# Fitting a minibinder to a bacterial glutaredoxin

The surface this binder covers, on a glutaredoxin from a Deltaproteobacteria bacterium, is mostly loops with a few helical residues around them. Aromatic rings and other nonpolar groups lie among polar and charged side chains. The binder is a helical protein of 66 residues.

Target sequence: MSIFRRLFASRPSGPPEDPQDLARRLGVPAPDRRRKLVLYKFDSCPYCRRVLRTLDELAVEVDLRDTLQDRHHGTALFELTGRTQVPCLVIDGTPLFESSDIVDWLRSYAAHARAA

Starting binder: QTEEEIREFFRRNPFAKEELSSYLLKRSPRYRRLYDEEFRKIEGDGSSEAYQDMLLRVSLRYFLEQ

Predicted structure:
Amino acid sequence: MSIFRRLFASRPSGPPEDPQDLARRLGVPAPDRRRKLVLYKFDSCPYCRRVLRTLDELAVEVDLRDTLQDRHHGTALFELTGRTQVPCLVIDGTPLFESSDIVDWLRSYAAHARAA
Amino acid sequence: QTEEEIREFFRRNPFAKEELSSYLLKRSPRYRRLYDEEFRKIEGDGSSEAYQDMLLRVSLRYFLEQ
Repeated sequence: MSIFRRLFASRPSGPPEDPQDLARRLGVPAPDRRRKLVLYKFDSCPYCRRVLRTLDELAVEVDLRDTLQDRHHGTALFELTGRTQVPCLVIDGTPLFESSDIVDWLRSYAAHARAA
Repeated sequence: QTEEEIREFFRRNPFAKEELSSYLLKRSPRYRRLYDEEFRKIEGDGSSEAYQDMLLRVSLRYFLEQ
């Protein structure tokens, strides 16, 4: 037991990063309220659950695409990235993997870009 | 059924390991045990690539060790 408890007990720490610093570090478009955001996910993935919890906590809305409930979404992710890896946040067509990086991006978006 | 044959199946069906996980985690104690063992090995890595590799290993063990 507790694999999920360990993952969900680990919260992001520190202040949300500056959008331009984050974009440089991650190699993706900077947080900006005009970004088109799509999240590929499936529910039993613990890293997906971490990102989904972050979206809920930040009240950030994105286009959620479940790769197992809808074959079209799985195919689209595979065509875009060549992988089945989730979570994957697609920012204006640029994929961002790794739940911790996605969380950092979303926190910066909520703090700096959405309000602008 | 050899490891090569099982790997070929997963190559032809790239979402199969995720589908297997989604279905069996709550339905198969044997699958769950294998999943927990393998996930413990990547605990703290945090990378989705490591998780994908783990799901493949669990799937291989599930078919090879029965």

Every structure and binding effect here is computed, and none has been measured. Each mutant is built on the best design so far, called the reference, and compared with it.

## 1. Serine 47 to methionine

Consider serine 47 to methionine, in a binder loop where the serine only brushes the target's Tyr47 and Glu98. The replacement improves predicted binding and becomes the reference.

Methionine touches the same pair just as lightly. Nearby, binder Ile42 gains a backbone hydrogen bond to the target's Arg6, so any benefit may be indirect.

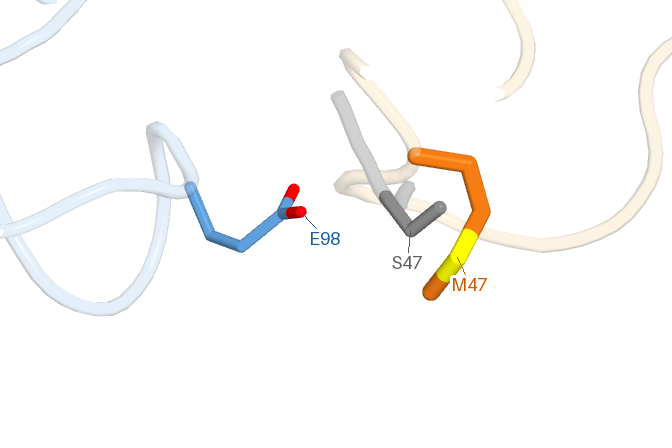
Serine 47 to methionine beside Glu98, with the old side chain gray, the new one orange and the target blue. Only one of the repeated predictions is pictured each time, with dashes for its possible hydrogen bonds; the text follows the consensus of the predictions, so the two can differ.

## 2. Positions 22, 47 and 52

This mutant takes serine 22 to histidine, methionine 47 back to serine, and glutamine 52 to phenylalanine. Ser22 grazes the target's Ser44 and Leu68, Met47 makes only light contact, and Gln52 hydrogen-bonds to the target's Thr84 and rests on its Gln85. The mutant is predicted to bind more tightly and takes over as the reference.

His22 packs on target Leu68, and Phe52 on target Phe42, Gln85 and Val86. Burying these surfaces plausibly outweighs the lost hydrogen bonds, though neither ring can claim the gain alone.

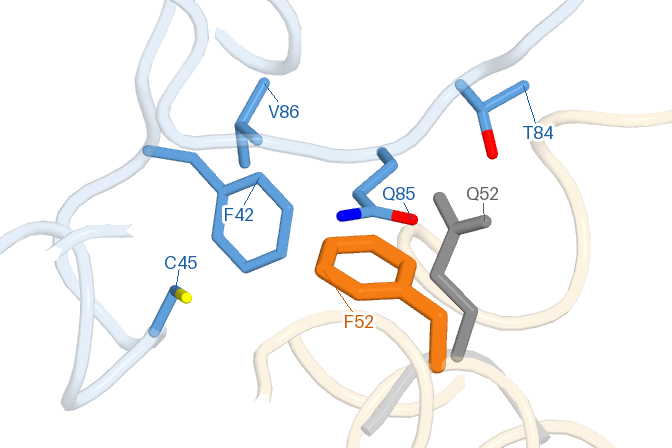
Glutamine 52 to phenylalanine among the target's Phe42, Cys45, Thr84, Gln85 and Val86.

## 3. Positions 18, 48 and 49

Next come glutamate 18 to aspartate, serine 48 to glutamine, and glutamate 49 to leucine. Glu18 lies against the target's Phe42 and Leu68 and hydrogen-bonds to its Thr84. Ser48 touches target Gln85 and makes a backbone hydrogen bond to target Glu98, which also sits near the like-charged Glu49. Given these replacements, expected binding drops sharply, and the reference stays.

No reliable bound structure emerges. Glutamine may crowd the serine's site, but the cause is unresolved.

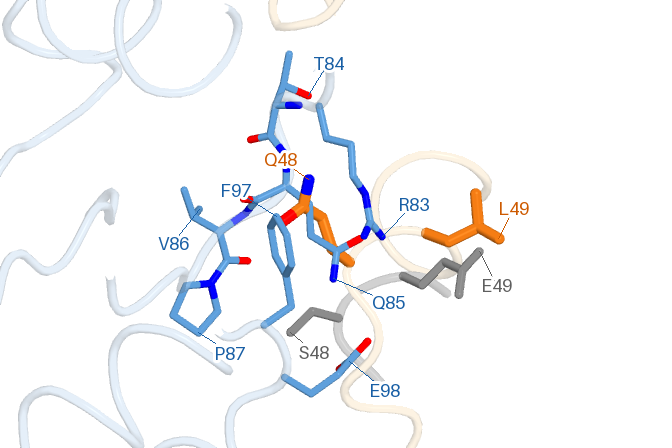
Serine 48 to glutamine and glutamate 49 to leucine, overlaid on the reference pose near the target's Gln85 and Glu98.

## 4. Positions 45, 46 and 48

Consider aspartate 45 to leucine, glycine 46 to glutamate, and serine 48 to threonine. Asp45 has no stable contact, Gly46 skims the target's Tyr47, and Ser48 meets its Gln85 and Glu98. Predicted binding worsens, so none is kept.

Glu46 forms a salt bridge with target Arg11, and Thr48 adds a hydrogen bond to target Glu98. These attractive contacts don't explain the loss. Removing a loop glycine or adding a branched side chain might strain the backbone.

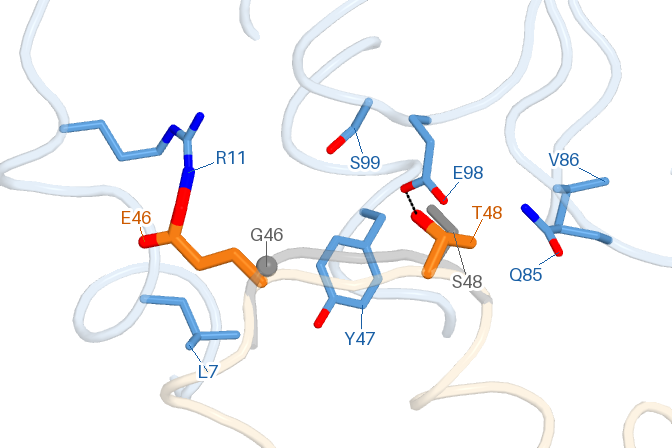
Serine 48 to threonine and glycine 46 to glutamate, with the target's Arg11, Tyr47, Gln85 and Glu98.

## 5. Leucine 34 to methionine

Leucine 34 to methionine alters a residue in the binder's third helix that has no lasting contact with the target. This mutant is predicted to bind about as tightly as the reference, which stays.

Methionine makes no steady contact either, as might be expected for a similar side chain away from the interface.

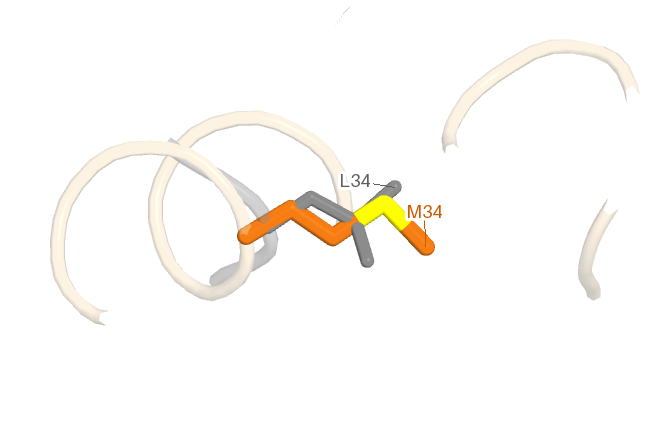
Leucine 34 to methionine, with no target residue close enough to draw.

## 6. Positions 45 and 59

Aspartate 45 to leucine returns, now with serine 59 to glycine in the fourth helix. Neither old residue consistently touches the target. Given this pair, modelled binding improves, and both carry forward.

Leu45 just reaches the target's Arg11 and Gly59 makes no steady contact, leaving the gain largely unexplained. Leu45 also appears in mutant 4, so its companions there are the likelier cause of that loss.

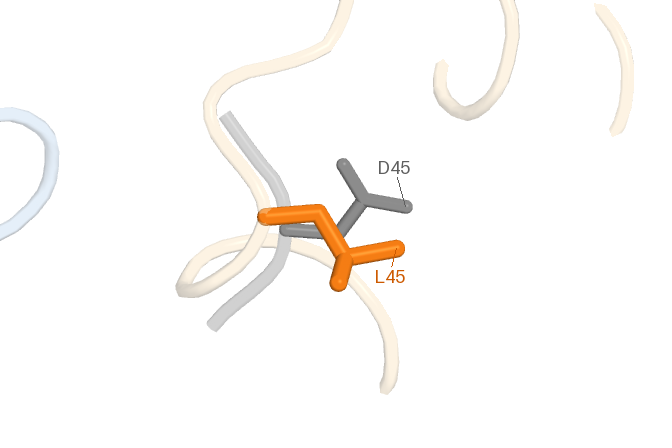
Aspartate 45 to leucine, with no target residue near enough to show.

## 7. Positions 48, 49 and 52

Consider serine 48 to arginine, glutamate 49 to asparagine, and phenylalanine 52 to tyrosine. Ser48 and the backbone of Glu49 hydrogen-bond to the target's Glu98, while Phe52 covers its Phe42, Gln85 and Val86. Predicted binding is far worse, and the reference holds.

Arg48 finds new hydrogen bonds but approaches the target's positive Arg83, and both 48 and 49 let go of target Glu98. Tyr52 hydrogen-bonds to the backbone of target Val86 instead of packing on it. Charge repulsion and lost anchoring could both contribute.

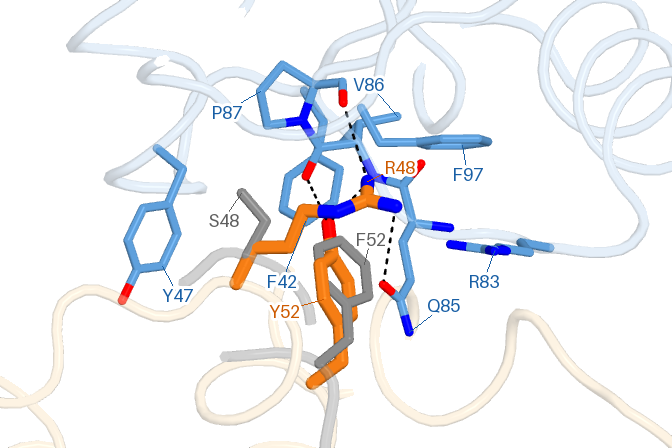
Serine 48 to arginine and phenylalanine 52 to tyrosine, near the target's Phe42, Arg83, Gln85 and Val86.

## 8. Positions 47, 48 and 52

Here serine 47 to aspartate joins serine 48 to threonine and phenylalanine 52 to tyrosine. Ser47 brushes the target's Tyr47 and Glu98, Ser48 hydrogen-bonds to that glutamate, and Phe52 sits on the target's Phe42, Gln85 and Val86. The mutant is predicted to bind much less tightly and is dropped.

Thr48 and Tyr52 preserve their predecessors' contacts, but Asp47 puts a negative charge beside target Glu98, and binder Glu49 loses its backbone bond there. Repulsion is one plausible contributor.

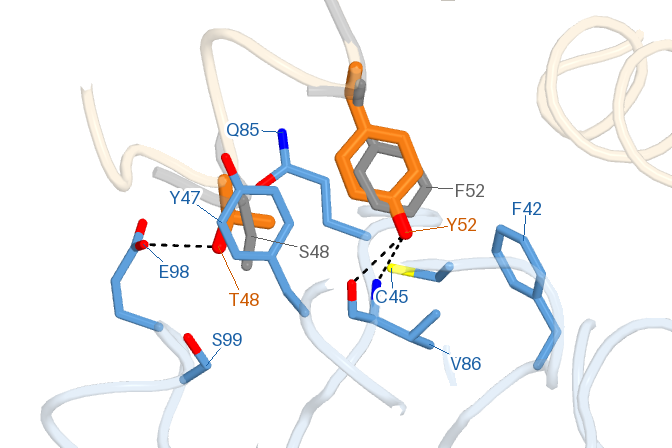
Serine 48 to threonine and phenylalanine 52 to tyrosine, with the target's Phe42, Val86 and Glu98.

## 9. Phenylalanine 15 to tyrosine

Phenylalanine 15 to tyrosine changes a ring in the second helix that lies on the target's Gly74 and Thr84. Given the added hydroxyl, expected binding falls steeply, and Phe15 stays.

The complex can no longer be placed with confidence. A glycine lets a ring sit close against the target's helix, probably leaving little room for an extra polar group.

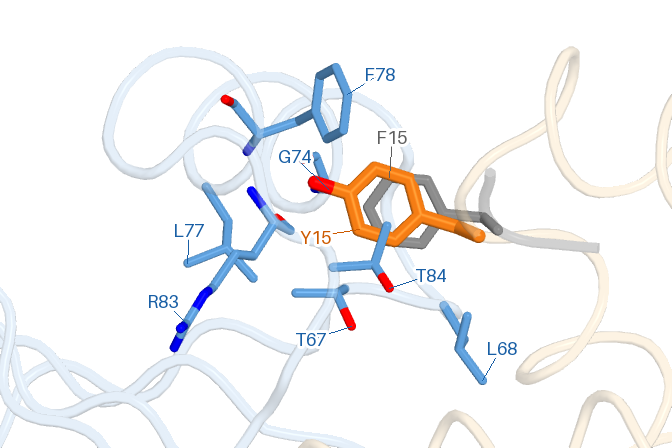
Phenylalanine 15 to tyrosine, overlaid on the reference pose by the target's Gly74, Phe78 and Thr84.

## 10. Positions 18, 25 and 49

Consider glutamate 18 to aspartate, leucine 25 to asparagine, and glutamate 49 to arginine. Glu18 contacts the target's Phe42, Leu68 and Thr84, Leu25 has no steady partner, and Glu49 sits by target Glu98. Predicted binding improves greatly, making this the reference.

Asp18 keeps the same contacts, and Asn25 stays clear. Arg49 retains the backbone bond to target Glu98 and packs on target Gln85, while binder His22 and Ser47 gain hydrogen bonds to target Ser44 and Glu98, respectively. Removing the acid beside Glu98 may help, even though arginine nears the target's Arg83. Asp18 alone seems unlikely to explain mutant 3.

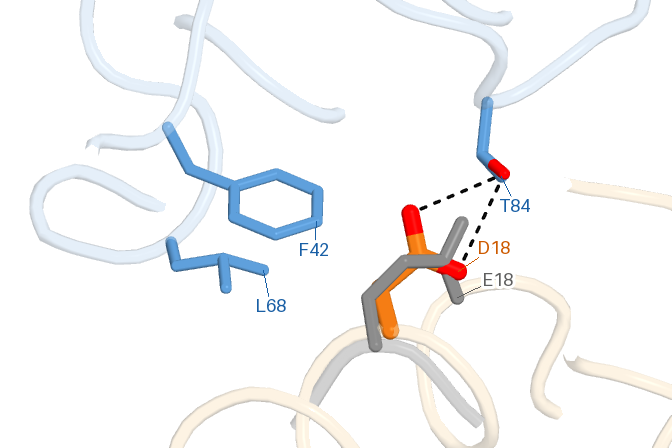
Glutamate 18 to aspartate against the target's Phe42, Leu68 and Thr84.

## 11. Positions 14, 39 and 46

The replacements are proline 14 to methionine, phenylalanine 39 to histidine, and glycine 46 to leucine. Pro14 packs on the target's Phe78, Phe39 grazes its Leu7 and Tyr47, and Gly46 skims its Tyr47 and Glu98. The mutant is predicted to bind far less tightly and is set aside.

There is no dependable bound structure to inspect. Proline and glycine often shape loops, so losing both could disturb the binding face.

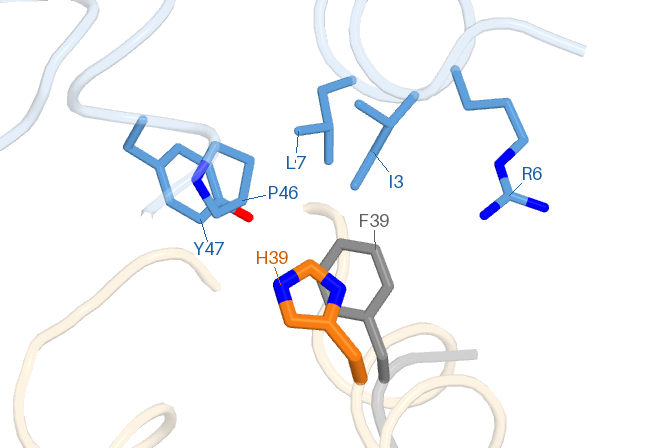
Phenylalanine 39 to histidine, overlaid on the reference pose near the target's Leu7, Pro46 and Tyr47.

## 12. Tyrosine 51 to arginine

Tyrosine 51 to arginine replaces a ring in the fourth helix that covers the target's Cys45, Pro46 and Tyr47. Given this single change, modelled binding is greatly diminished, and the tyrosine stays.

No convincing complex forms. A flexible, charged chain is probably a poor substitute for a flat ring on this largely nonpolar patch.

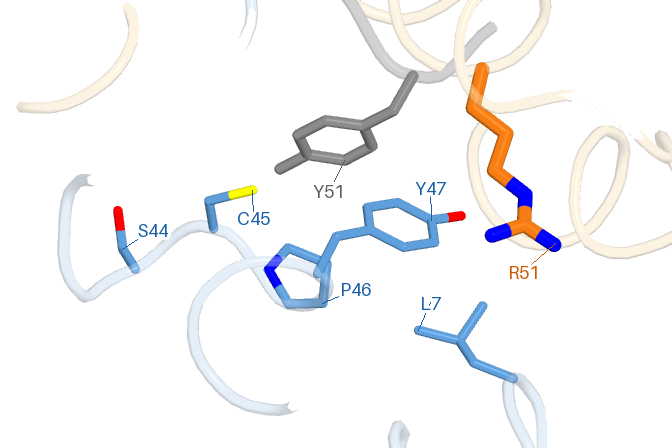
Tyrosine 51 to arginine, overlaid on the reference pose at the target's Cys45, Pro46 and Tyr47.

## 13. Positions 15, 43 and 49

Consider phenylalanine 15 to glycine, glutamate 43 to alanine, and arginine 49 to lysine. Phe15 packs on the target's Gly74, Phe78 and Thr84, Glu43 brushes its Leu7 and Tyr47, and Arg49 meets its Gln85 and Glu98. Predicted binding worsens sharply, leaving the reference in place.

The binder docks differently, with Ala43 against target Arg71 and neither Gly15 nor Lys49 in steady contact. Losing the ring plausibly removes an anchor.

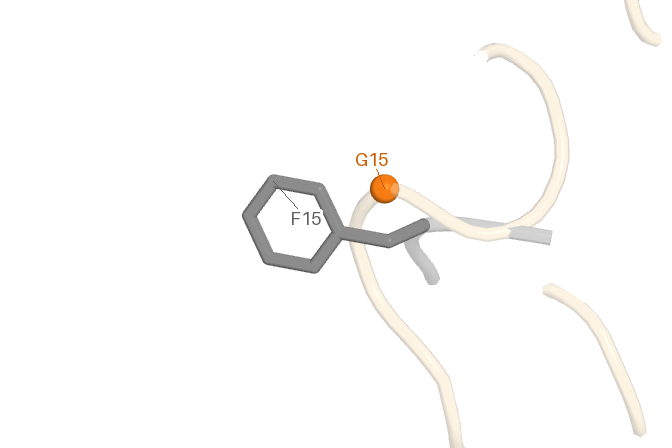
Phenylalanine 15 to glycine, with the old binder laid onto the new pose and no target residue close enough to draw.

## 14. Positions 21, 48 and 52

This mutant combines serine 21 to alanine, serine 48 to glutamate, and phenylalanine 52 to tyrosine. Ser21 grazes the target's Phe42, Ser48 hydrogen-bonds to its Gln85 and Glu98, and Phe52 nestles among its Phe42, Cys45, Thr84, Gln85 and Val86. It is predicted to bind much more weakly and is not kept.

Glu48 hydrogen-bonds to target Ser99 but brings like charge to target Glu98. Ala21, Tyr52 and the unchanged Asp18 all lose touch with target Phe42. Repulsion and looser packing may share the blame.

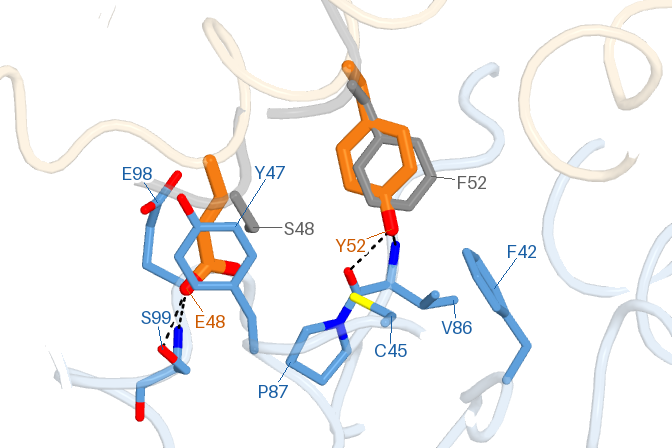
Serine 48 to glutamate and phenylalanine 52 to tyrosine, with the target's Phe42, Val86, Glu98 and Ser99.

## 15. Positions 18, 49 and 52

Now aspartate 18 to glutamine accompanies arginine 49 to glutamate and phenylalanine 52 to tyrosine. Asp18 and Phe52 both contact the target's Phe42 and Thr84, and Arg49 holds its Gln85 and Glu98. Given these three, expected binding is far lower, and the reference stands.

Gln18 keeps its partners, but Glu49 loses the backbone bond to target Glu98. Tyr52 packs only on target Gln85 and again hydrogen-bonds to the backbone of target Val86, which may pull the ring out of position.

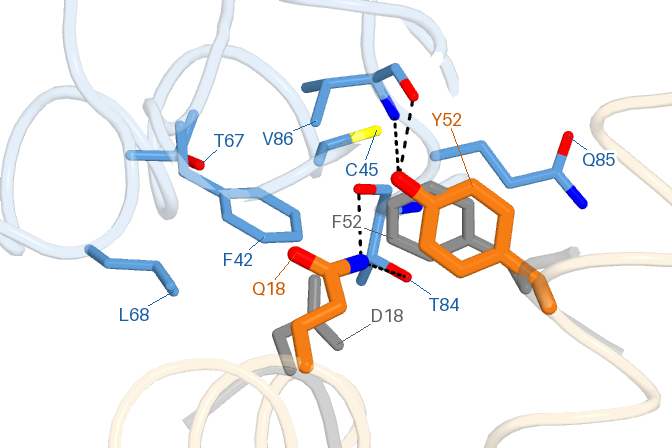
Phenylalanine 52 to tyrosine and aspartate 18 to glutamine, near the target's Phe42, Leu68, Thr84 and Val86.

## 16. Positions 15, 39 and 48

Consider phenylalanine 15 to leucine, phenylalanine 39 to tyrosine, and serine 48 to alanine. Phe15 rests on the target's Gly74, Phe78 and Thr84, Phe39 skims its Leu7 and Tyr47, and Ser48 hydrogen-bonds to its Gln85 and Glu98. Predicted binding is much worse, so none carries forward.

No trustworthy pose results. Losing either the flat ring at 15 or the hydroxyl at 48 could be responsible.

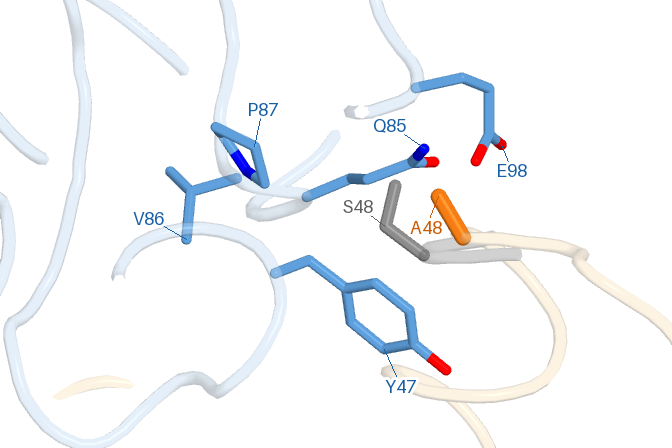
Serine 48 to alanine, overlaid on the reference pose beside the target's Tyr47, Gln85 and Glu98.

## What this target wants

The best design is mutant 10, predicted to bind far better than the start through a confidently modelled interface. It carries Asp18, His22, Asn25, Leu45, Arg49, Phe52 and Gly59.

Final binder: QTEEEIREFFRRNPFAKDELSHYLNKRSPRYRRLYDEEFRKIEGLGSSRAYFDMLLRVGLRYFLEQ

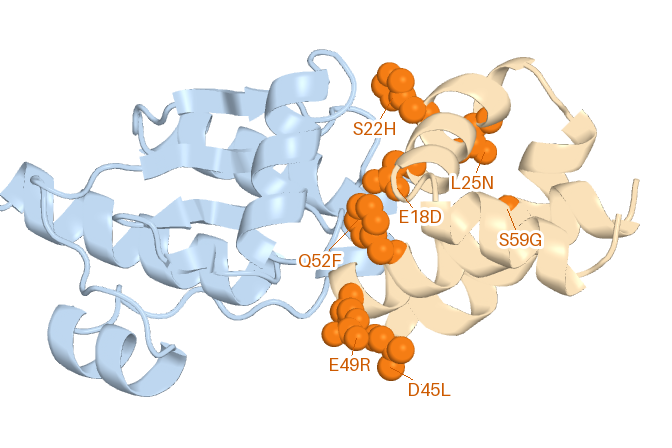
The final complex, with the target pale blue, the binder pale orange and side chains that differ from the start as orange spheres.

The predictions favor three aromatic anchors on the binder: Phe15 against the target's Gly74, Phe78 and Thr84; Tyr51 over its Cys45, Pro46 and Tyr47; and Phe52 by its Phe42 and Val86. Single replacements support the first two. Tyrosine at 52 appears only in much weaker predicted binders, though never alone.

Around these, the models favor binder Pro14 on target Phe78, Lys17 and Asp18 hydrogen-bonding to target Thr84, and His22 against target Ser44 and Leu68. Near the target's Glu98, they favor a small hydroxyl side chain at binder position 48, specifically serine, flanked by Ser47 and Arg49. Every mutant that replaces Ser48 fares worse, always with other changes alongside.

The predictions argue against acidic side chains at binder positions 47 to 49, extra bulk at 48, adding a hydroxyl to either phenylalanine anchor, and giving up the loop's Gly46. A new hydrogen bond or salt bridge is no guarantee of better predicted binding on this surface.